A nanobody against a type VI secretion protein

The target, a type VI secretion protein from Hyphomicrobiales, or possibly one domain of it: MFSQGLIGTLRRREVEALGERLAAETGQPFNQATSGEYVAGAYRQRFALASGRFAMIDDGLGFQLVPWTPSLEKQLGRHVSGVARDDGGVDWGFGRNRGIGI

The starting binder, a 120-residue nanobody: QVQLQESGGGLVQPGGSLRLSCAASGSISSNNQMGWYRQTPGNQRELVATIYYDGRPNYADSLKGRFTISRENAENTVYLQMNSLKPEDTAIYYCKYISFPNSYSLDVYWGQGTQVTVSS

Modelled complex:
């Protein structure tokens, strides 16, 4: 049985490997947000890793890999924004901009 | 499967211009990146420029201002306008196409390359 520390280490290794591969193939630098930083950019694709699903977010200067959540399901190809949490997740703010009706 | 056809290479004098084209055909996805890389003998392929489906470009720092990448999505074609060419721009230029499947892998395709030679 794997410990929590071992699972966290394996997740980090998988994410870093994916980030390095994407950077090599797309020609963009791989950057990770720290807790409290703004995460914003084009949601390029979801990747399924053994440790979980991750979204590639391209901000024009590079890209980030953040945990994917169902809230991103219909946002592929769109600009998304949120704030990075301590647990590595992102608090997304999309879907709350309502225009004035007639 | 994606097929890439490059064109527009050739011999040009220093200070001249060339426009490279790369047409993609086959199973084209709307979630893709296209780009240009170049290679001289004995060296790895180096990035020149990339452009996502949404038109956002990225350039190698050393080439900013002389080269412009653009794309025409209706024709699945990417272009590289190369101005103020120098002898050190002599290389084989390769078109690259990447589609992003919903898995941990990328689908990557390369063209056959087109020679650009800058000499008097």

The site combines a helix on the target (Arg21 to Thr26), the following loop (Gly27, Gln28) and strands carrying Arg44 to Ala48, Met56 and Asp58. The binder's CDR3 spans helix and strands, while CDR1 and CDR2 gather around the target's Thr26, Gln28 and Arg44. Numbering is sequential along each chain rather than by an antibody scheme, and every mutation is in the binder. All structures and binding changes here are computed, and none has been measured.

Round 1. Applied to the starting design, Y52F/Y104L is predicted to disfavor binding. In CDR2, Phe52 still rests against the target's Gln28 and Arg44 but lacks the hydroxyl that hydrogen-bonded to Gln28. In CDR3, Leu104 keeps the tyrosine's contacts with the target's Ala48 and Leu49. The binder's Lys96 and Val108 also stop packing against the target's Glu25, so several losses could contribute.

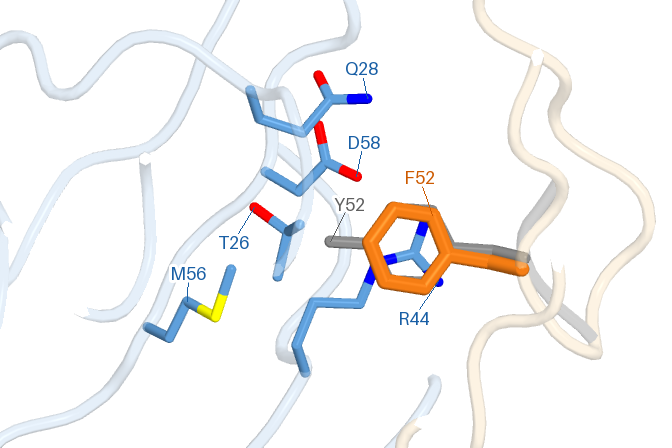
Y52F, with the old side chain gray, the new one orange and the target's Gln28, Arg44 and neighbors blue. Here and below, any dashes link polar atoms that lie close in one sampled model; the discussion ignores those that don't recur across predictions.

Round 2. As long as I98V/P101Y is included, the binder is expected to outbind the starting design. Ile98 lay against the target's Glu25 and Thr26, whereas the smaller valine only grazes Glu25. Tyr101, like the proline before it, hardly reaches the target's Gln45. The binder's Phe100 gains contact with the target's Met56, suggesting that CDR3 settles differently, though neither mutation can be credited alone. This pair becomes the current lead.

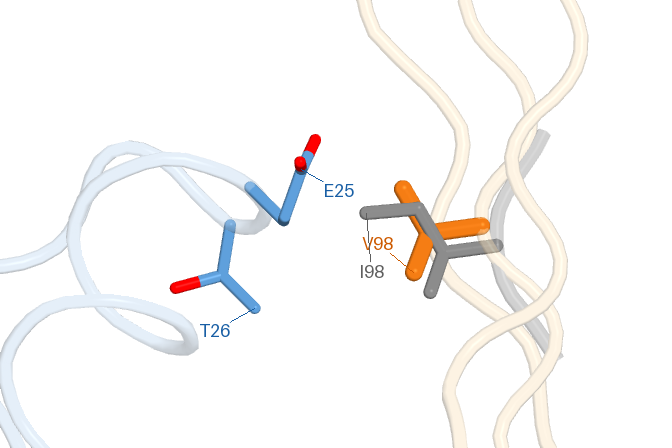
I98V beside the target's Glu25 and Thr26.

Round 3. With Y52F/S103A, the modelled binder holds the target far less firmly than the current lead does. Phe52 keeps only the target's Arg44, losing Gln28 altogether. Ala103 touches the target's Phe47, but the backbone hydrogen bond that Ser103 made to Ala48 is gone. Both Y52F variants lose ground, which suggests, without proving, that the hydroxyl matters.

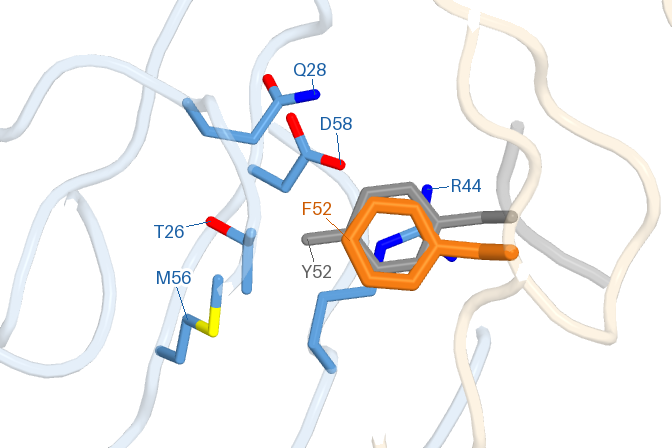
Y52F among the target's Thr26, Gln28, Arg44, Met56 and Asp58.

Round 4. The predicted affinity of S103G/Y104R comes out far behind the current lead's. Both original residues contacted the target's Ala48, and the variant has no reliable placement. Glycine may loosen the loop, while arginine brings positive charge toward the target's Arg46 and Arg53.

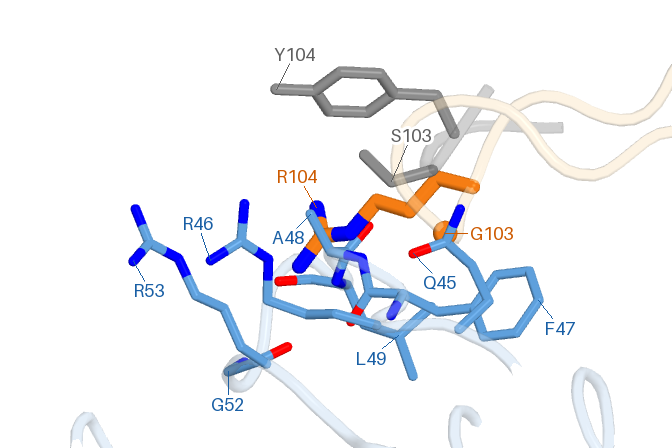
S103G/Y104R laid onto the earlier design's pose, near the target's Arg46, Ala48 and Arg53.

Round 5. Where V108G is made, computed affinity is roughly preserved. Val108 sat against the target's Glu25, which glycine scarcely reaches, so that contact appears to contribute little. The current lead keeps its valine.

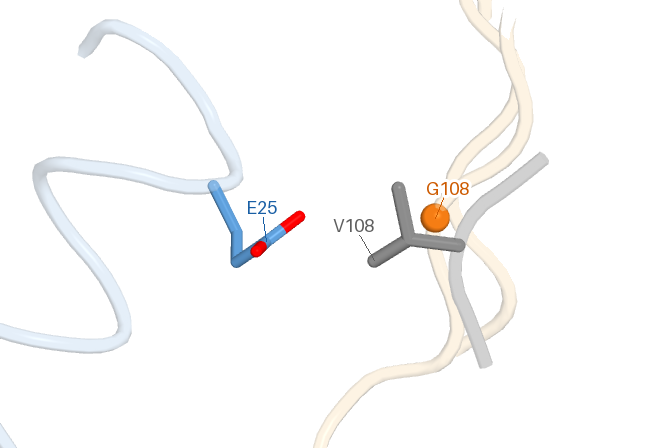
V108G next to the target's Glu25.

Round 6. Applied to the current lead, F100Y/N102T is predicted to disfavor binding strongly. Phe100 nestled among the target's Thr26, Gln45, Phe47 and Met56, with a backbone hydrogen bond to Gln45, which Asn102 only brushed. The variant's position is uncertain. A hydroxyl may fit poorly in this largely nonpolar spot, although Thr102 could also distort the loop.

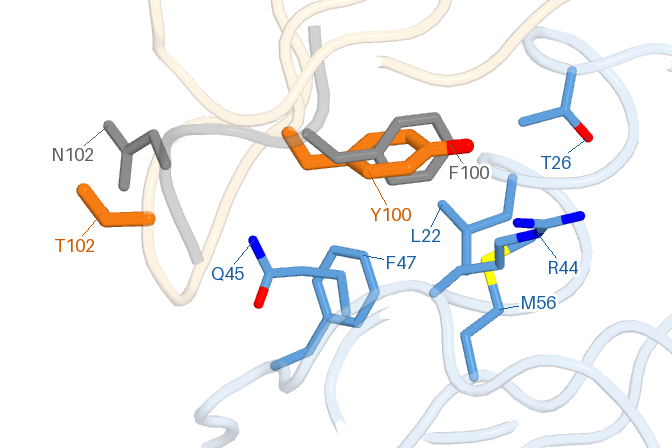
F100Y/N102T with the target's Thr26, Gln45, Phe47 and Met56.

Round 7. As long as V108P is included, the binder is expected to fall far short of the current lead. No dependable complex emerges. Since glycine is tolerated here, losing valine's contact with the target's Glu25 is an unlikely cause. More plausibly, proline's ring and missing amide hydrogen disturb the base of CDR3.

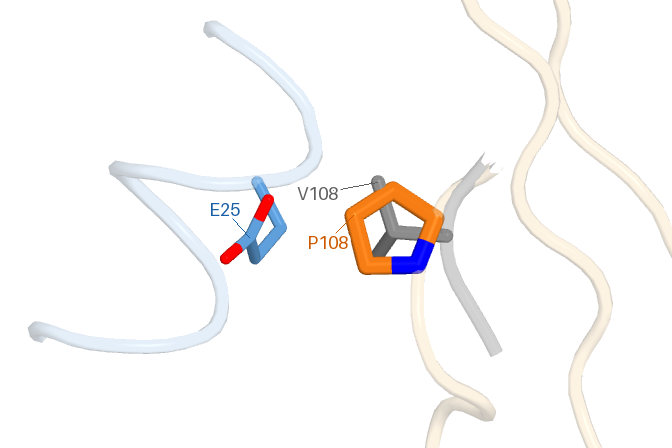
V108P laid onto the earlier design's pose, by the target's Glu25.

Round 8. With F100G/S103A, the modelled binder holds the target much less firmly and cannot be placed with confidence. Glycine removes the ring that bridged the target's helix and strands. Ala103 replaces the serine bonded to the target's Ala48 and also featured in the drop in round 3, so either mutation may contribute.

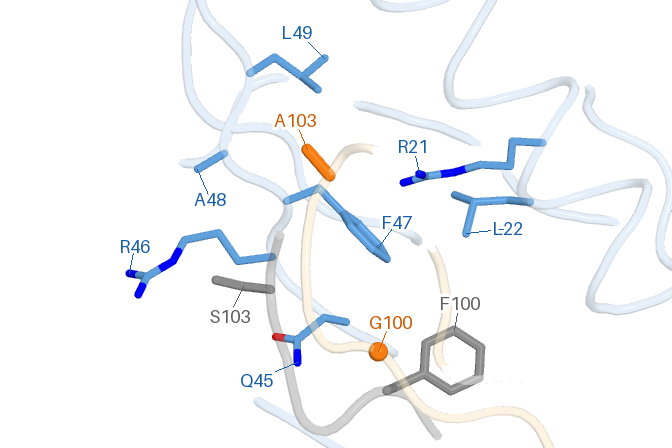
F100G/S103A laid onto the earlier design's pose, with the target's Leu22 and Gln45 to Leu49.

Round 9. The predicted affinity of T50S/F100Y trails the current lead's by a wide margin, and its binding geometry is unresolved. Thr50, in CDR2, only skimmed the target's Thr26, whereas Phe100 had extensive contacts. A second large drop with F100Y casts suspicion on the added hydroxyl, though neither round isolates it.

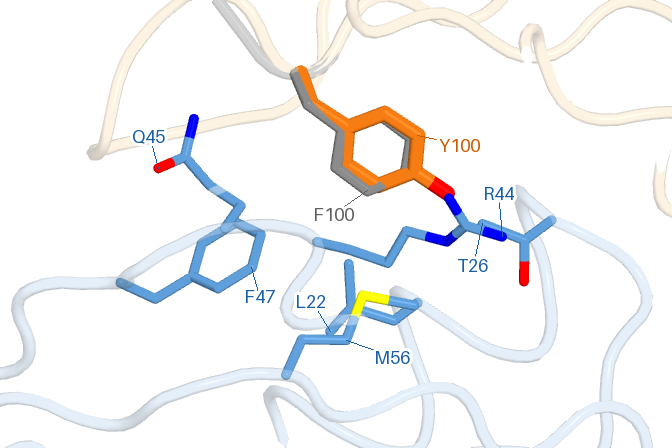
F100Y amid the target's Leu22, Thr26, Phe47 and Met56.

Round 10. Where F100I is made, computed affinity falls steeply and no convincing pose remains. This single mutation shows that being hydrophobic is not enough here. A short, branched side chain probably cannot span the target's Thr26, Phe47 and Met56 as the flat ring does.

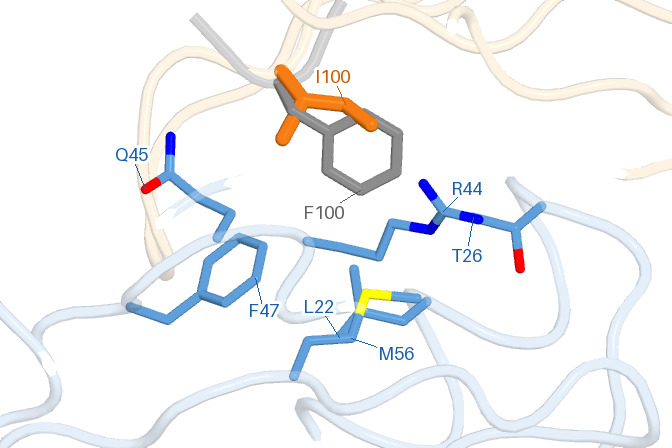
F100I laid onto the earlier design's pose, among the target's Thr26, Gln45, Phe47 and Met56.

Round 11. Applied to the current lead, Q33E is predicted to disfavor binding heavily, leaving the complex poorly defined. Gln33, in CDR1, lay against the target's Thr26 and hydrogen-bonded to its backbone. Glutamate has nearly the same shape but no side-chain donor for a backbone carbonyl, and the target's Glu25 and Asp58 may repel it.

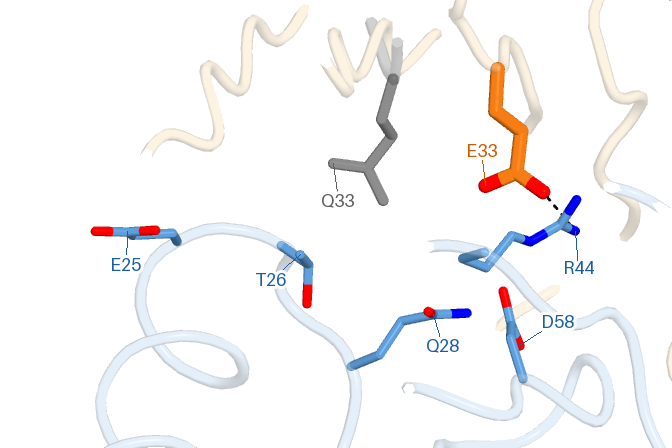
Q33E near the target's Glu25, Thr26 and Asp58.

Round 12. As long as D54N/L106P is included, the binder is expected to underperform the current lead badly. Asp54 formed a salt bridge with the target's Arg44, and Leu106 fitted against its Leu22, Glu25 and Phe47. The variant finds no trustworthy pose. Asparagine removes the charge and proline constrains the backbone, and either could be responsible.

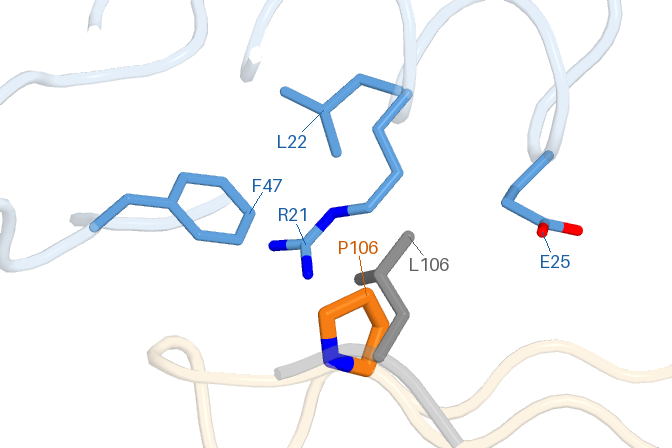
L106P laid onto the earlier design's pose, facing the target's Arg21, Leu22, Glu25 and Phe47.

Round 13. With T50Q, the modelled binder holds the target far less firmly. Yet glutamine gains a hydrogen bond to the backbone of the target's Thr26, which threonine hardly reached. The contacts do not explain the drop, and they show that an extra hydrogen bond need not help.

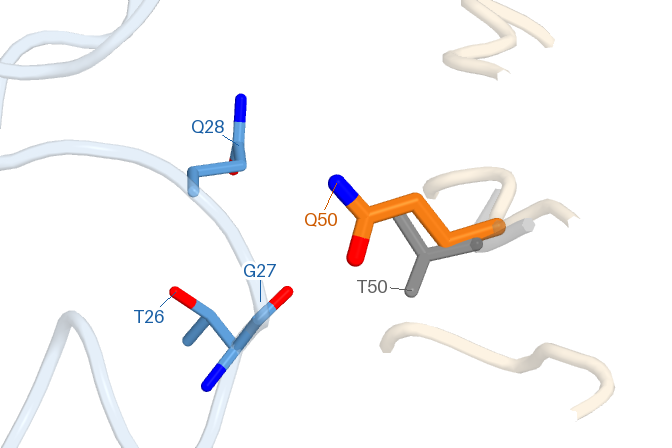
T50Q alongside the target's Thr26, Gly27 and Gln28.

Round 14. The predicted affinity of N31E comes out behind the current lead's. Asn31, in CDR1, hydrogen-bonded to the backbone of the target's Arg44, whereas glutamate makes only glancing contact with Arg44, Gln45 and Leu76 and forms no salt bridge. The binder's Phe100 also trades the target's Phe47 for Leu22. The short amide seems the better match for this backbone.

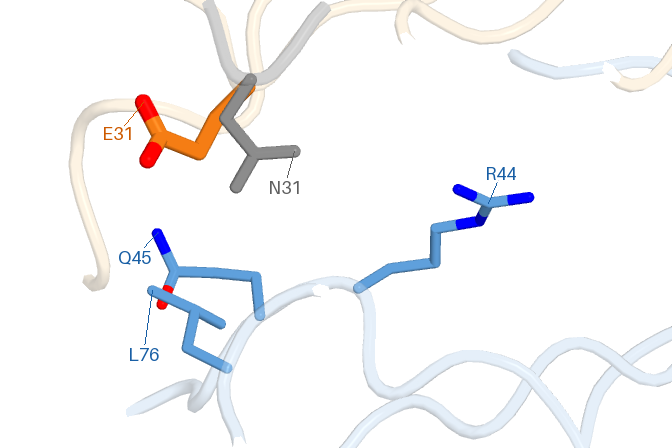
N31E with the target's Arg44, Gln45 and Leu76.

Round 15. Where Q33D/L106Y is made, computed affinity drops sharply, with no credible placement. Aspartate, like glutamate in round 11, probably cannot reproduce Gln33's bond to the target's Thr26. Tyrosine adds bulk where leucine met the target's Leu22, Glu25 and Phe47, but its share of the loss is unknown.

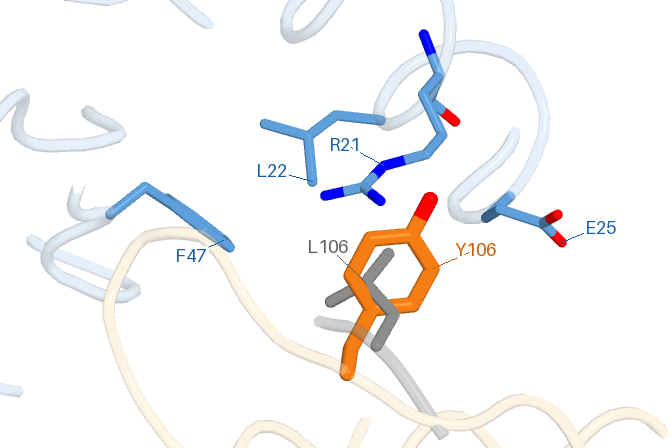
L106Y laid onto the earlier design's pose, by the target's Leu22, Glu25 and Phe47.

Round 16. Applied to the current lead, S103E is predicted to favor binding. Glutamate keeps serine's backbone hydrogen bond to the target's Ala48, packs against Arg46 and Ala48, and forms a salt bridge with Arg46. The gain likely comes from adding a complementary charge while retaining the backbone pairing. S103E joins I98V/P101Y in the current lead.

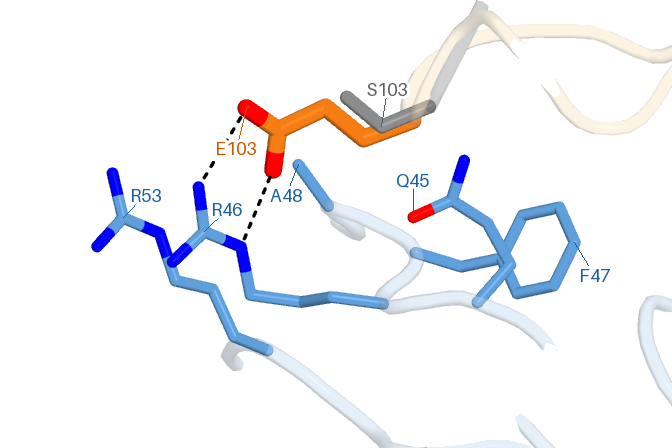
S103E beside the target's Arg46, Phe47, Ala48 and Arg53.

Round 17. As long as N31Q/F100N is included, the binder is expected to lag far behind the current lead, and its orientation is in doubt. Glutamine lengthens the amide that bonded to the backbone of the target's Arg44. Asparagine puts a small polar group where Phe100 met the target's Phe47 and Met56. Given round 10, losing the ring is the likelier cause.

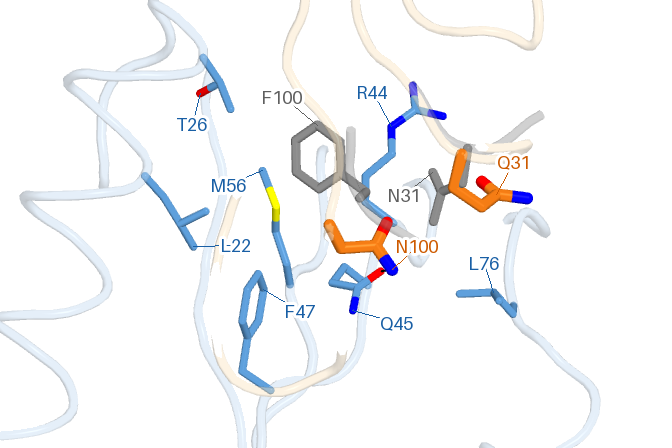
N31Q/F100N with the target's Arg44, Gln45, Phe47 and Met56.

Round 18. With L106Y/V108A, the modelled binder holds the target less firmly. Leu106 in the current lead touches the target's Arg21, Leu22, Glu25 and Phe47, but tyrosine keeps only Leu22 and Glu25. Ala108 retains little of valine's contact with Glu25. Because glycine was tolerated at 108, the tyrosine is the more probable culprit.

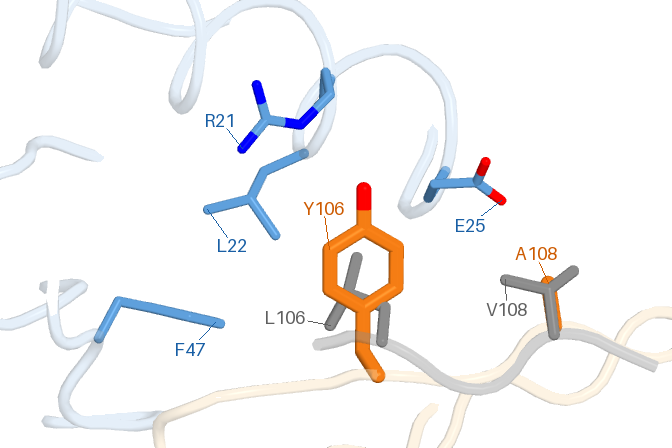
L106Y/V108A with the target's Arg21, Leu22, Glu25 and Phe47.

The best design overall carries I98V/P101Y/S103E, has a confidently modelled interface and is predicted to bind far better than the start: QVQLQESGGGLVQPGGSLRLSCAASGSISSNNQMGWYRQTPGNQRELVATIYYDGRPNYADSLKGRFTISRENAENTVYLQMNSLKPEDTAIYYCKYVSFYNEYSLDVYWGQGTQVTVSS

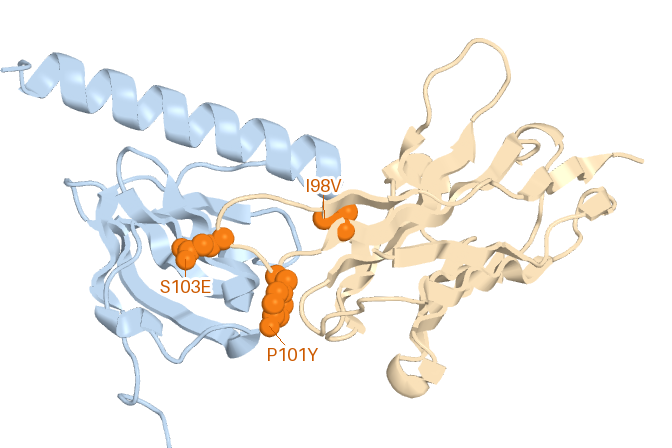
The final complex, with the target pale blue, the binder pale orange and side chains that differ from the start as orange spheres.

Against this target, the predictions favor a CDR3 that grips both helix and strands. They favor phenylalanine at binder position 100, against the target's Thr26, Gln45, Phe47 and Met56, and leucine at 106, against its Leu22 and Phe47. Glutamate at 103 suits the target's Arg46 while keeping the backbone bond to Ala48. Val98 and Tyr101 are favored as a pair.

Around that core, the predictions favor neutral amides at binder positions 31 and 33, facing the backbone of the target's Arg44 and Thr26. Tyr52, bonded to the target's Gln28, and Asp54, paired with its Arg44, look worth keeping, though both were changed only in combination. The binder's Lys96 forms a salt bridge with the target's Glu25 but was never varied.

The predictions argue against replacing Phe100, placing acids at 31 or 33, putting glutamine at 50, or introducing proline at 108 and possibly 106. Position 108 otherwise appears to need little side chain.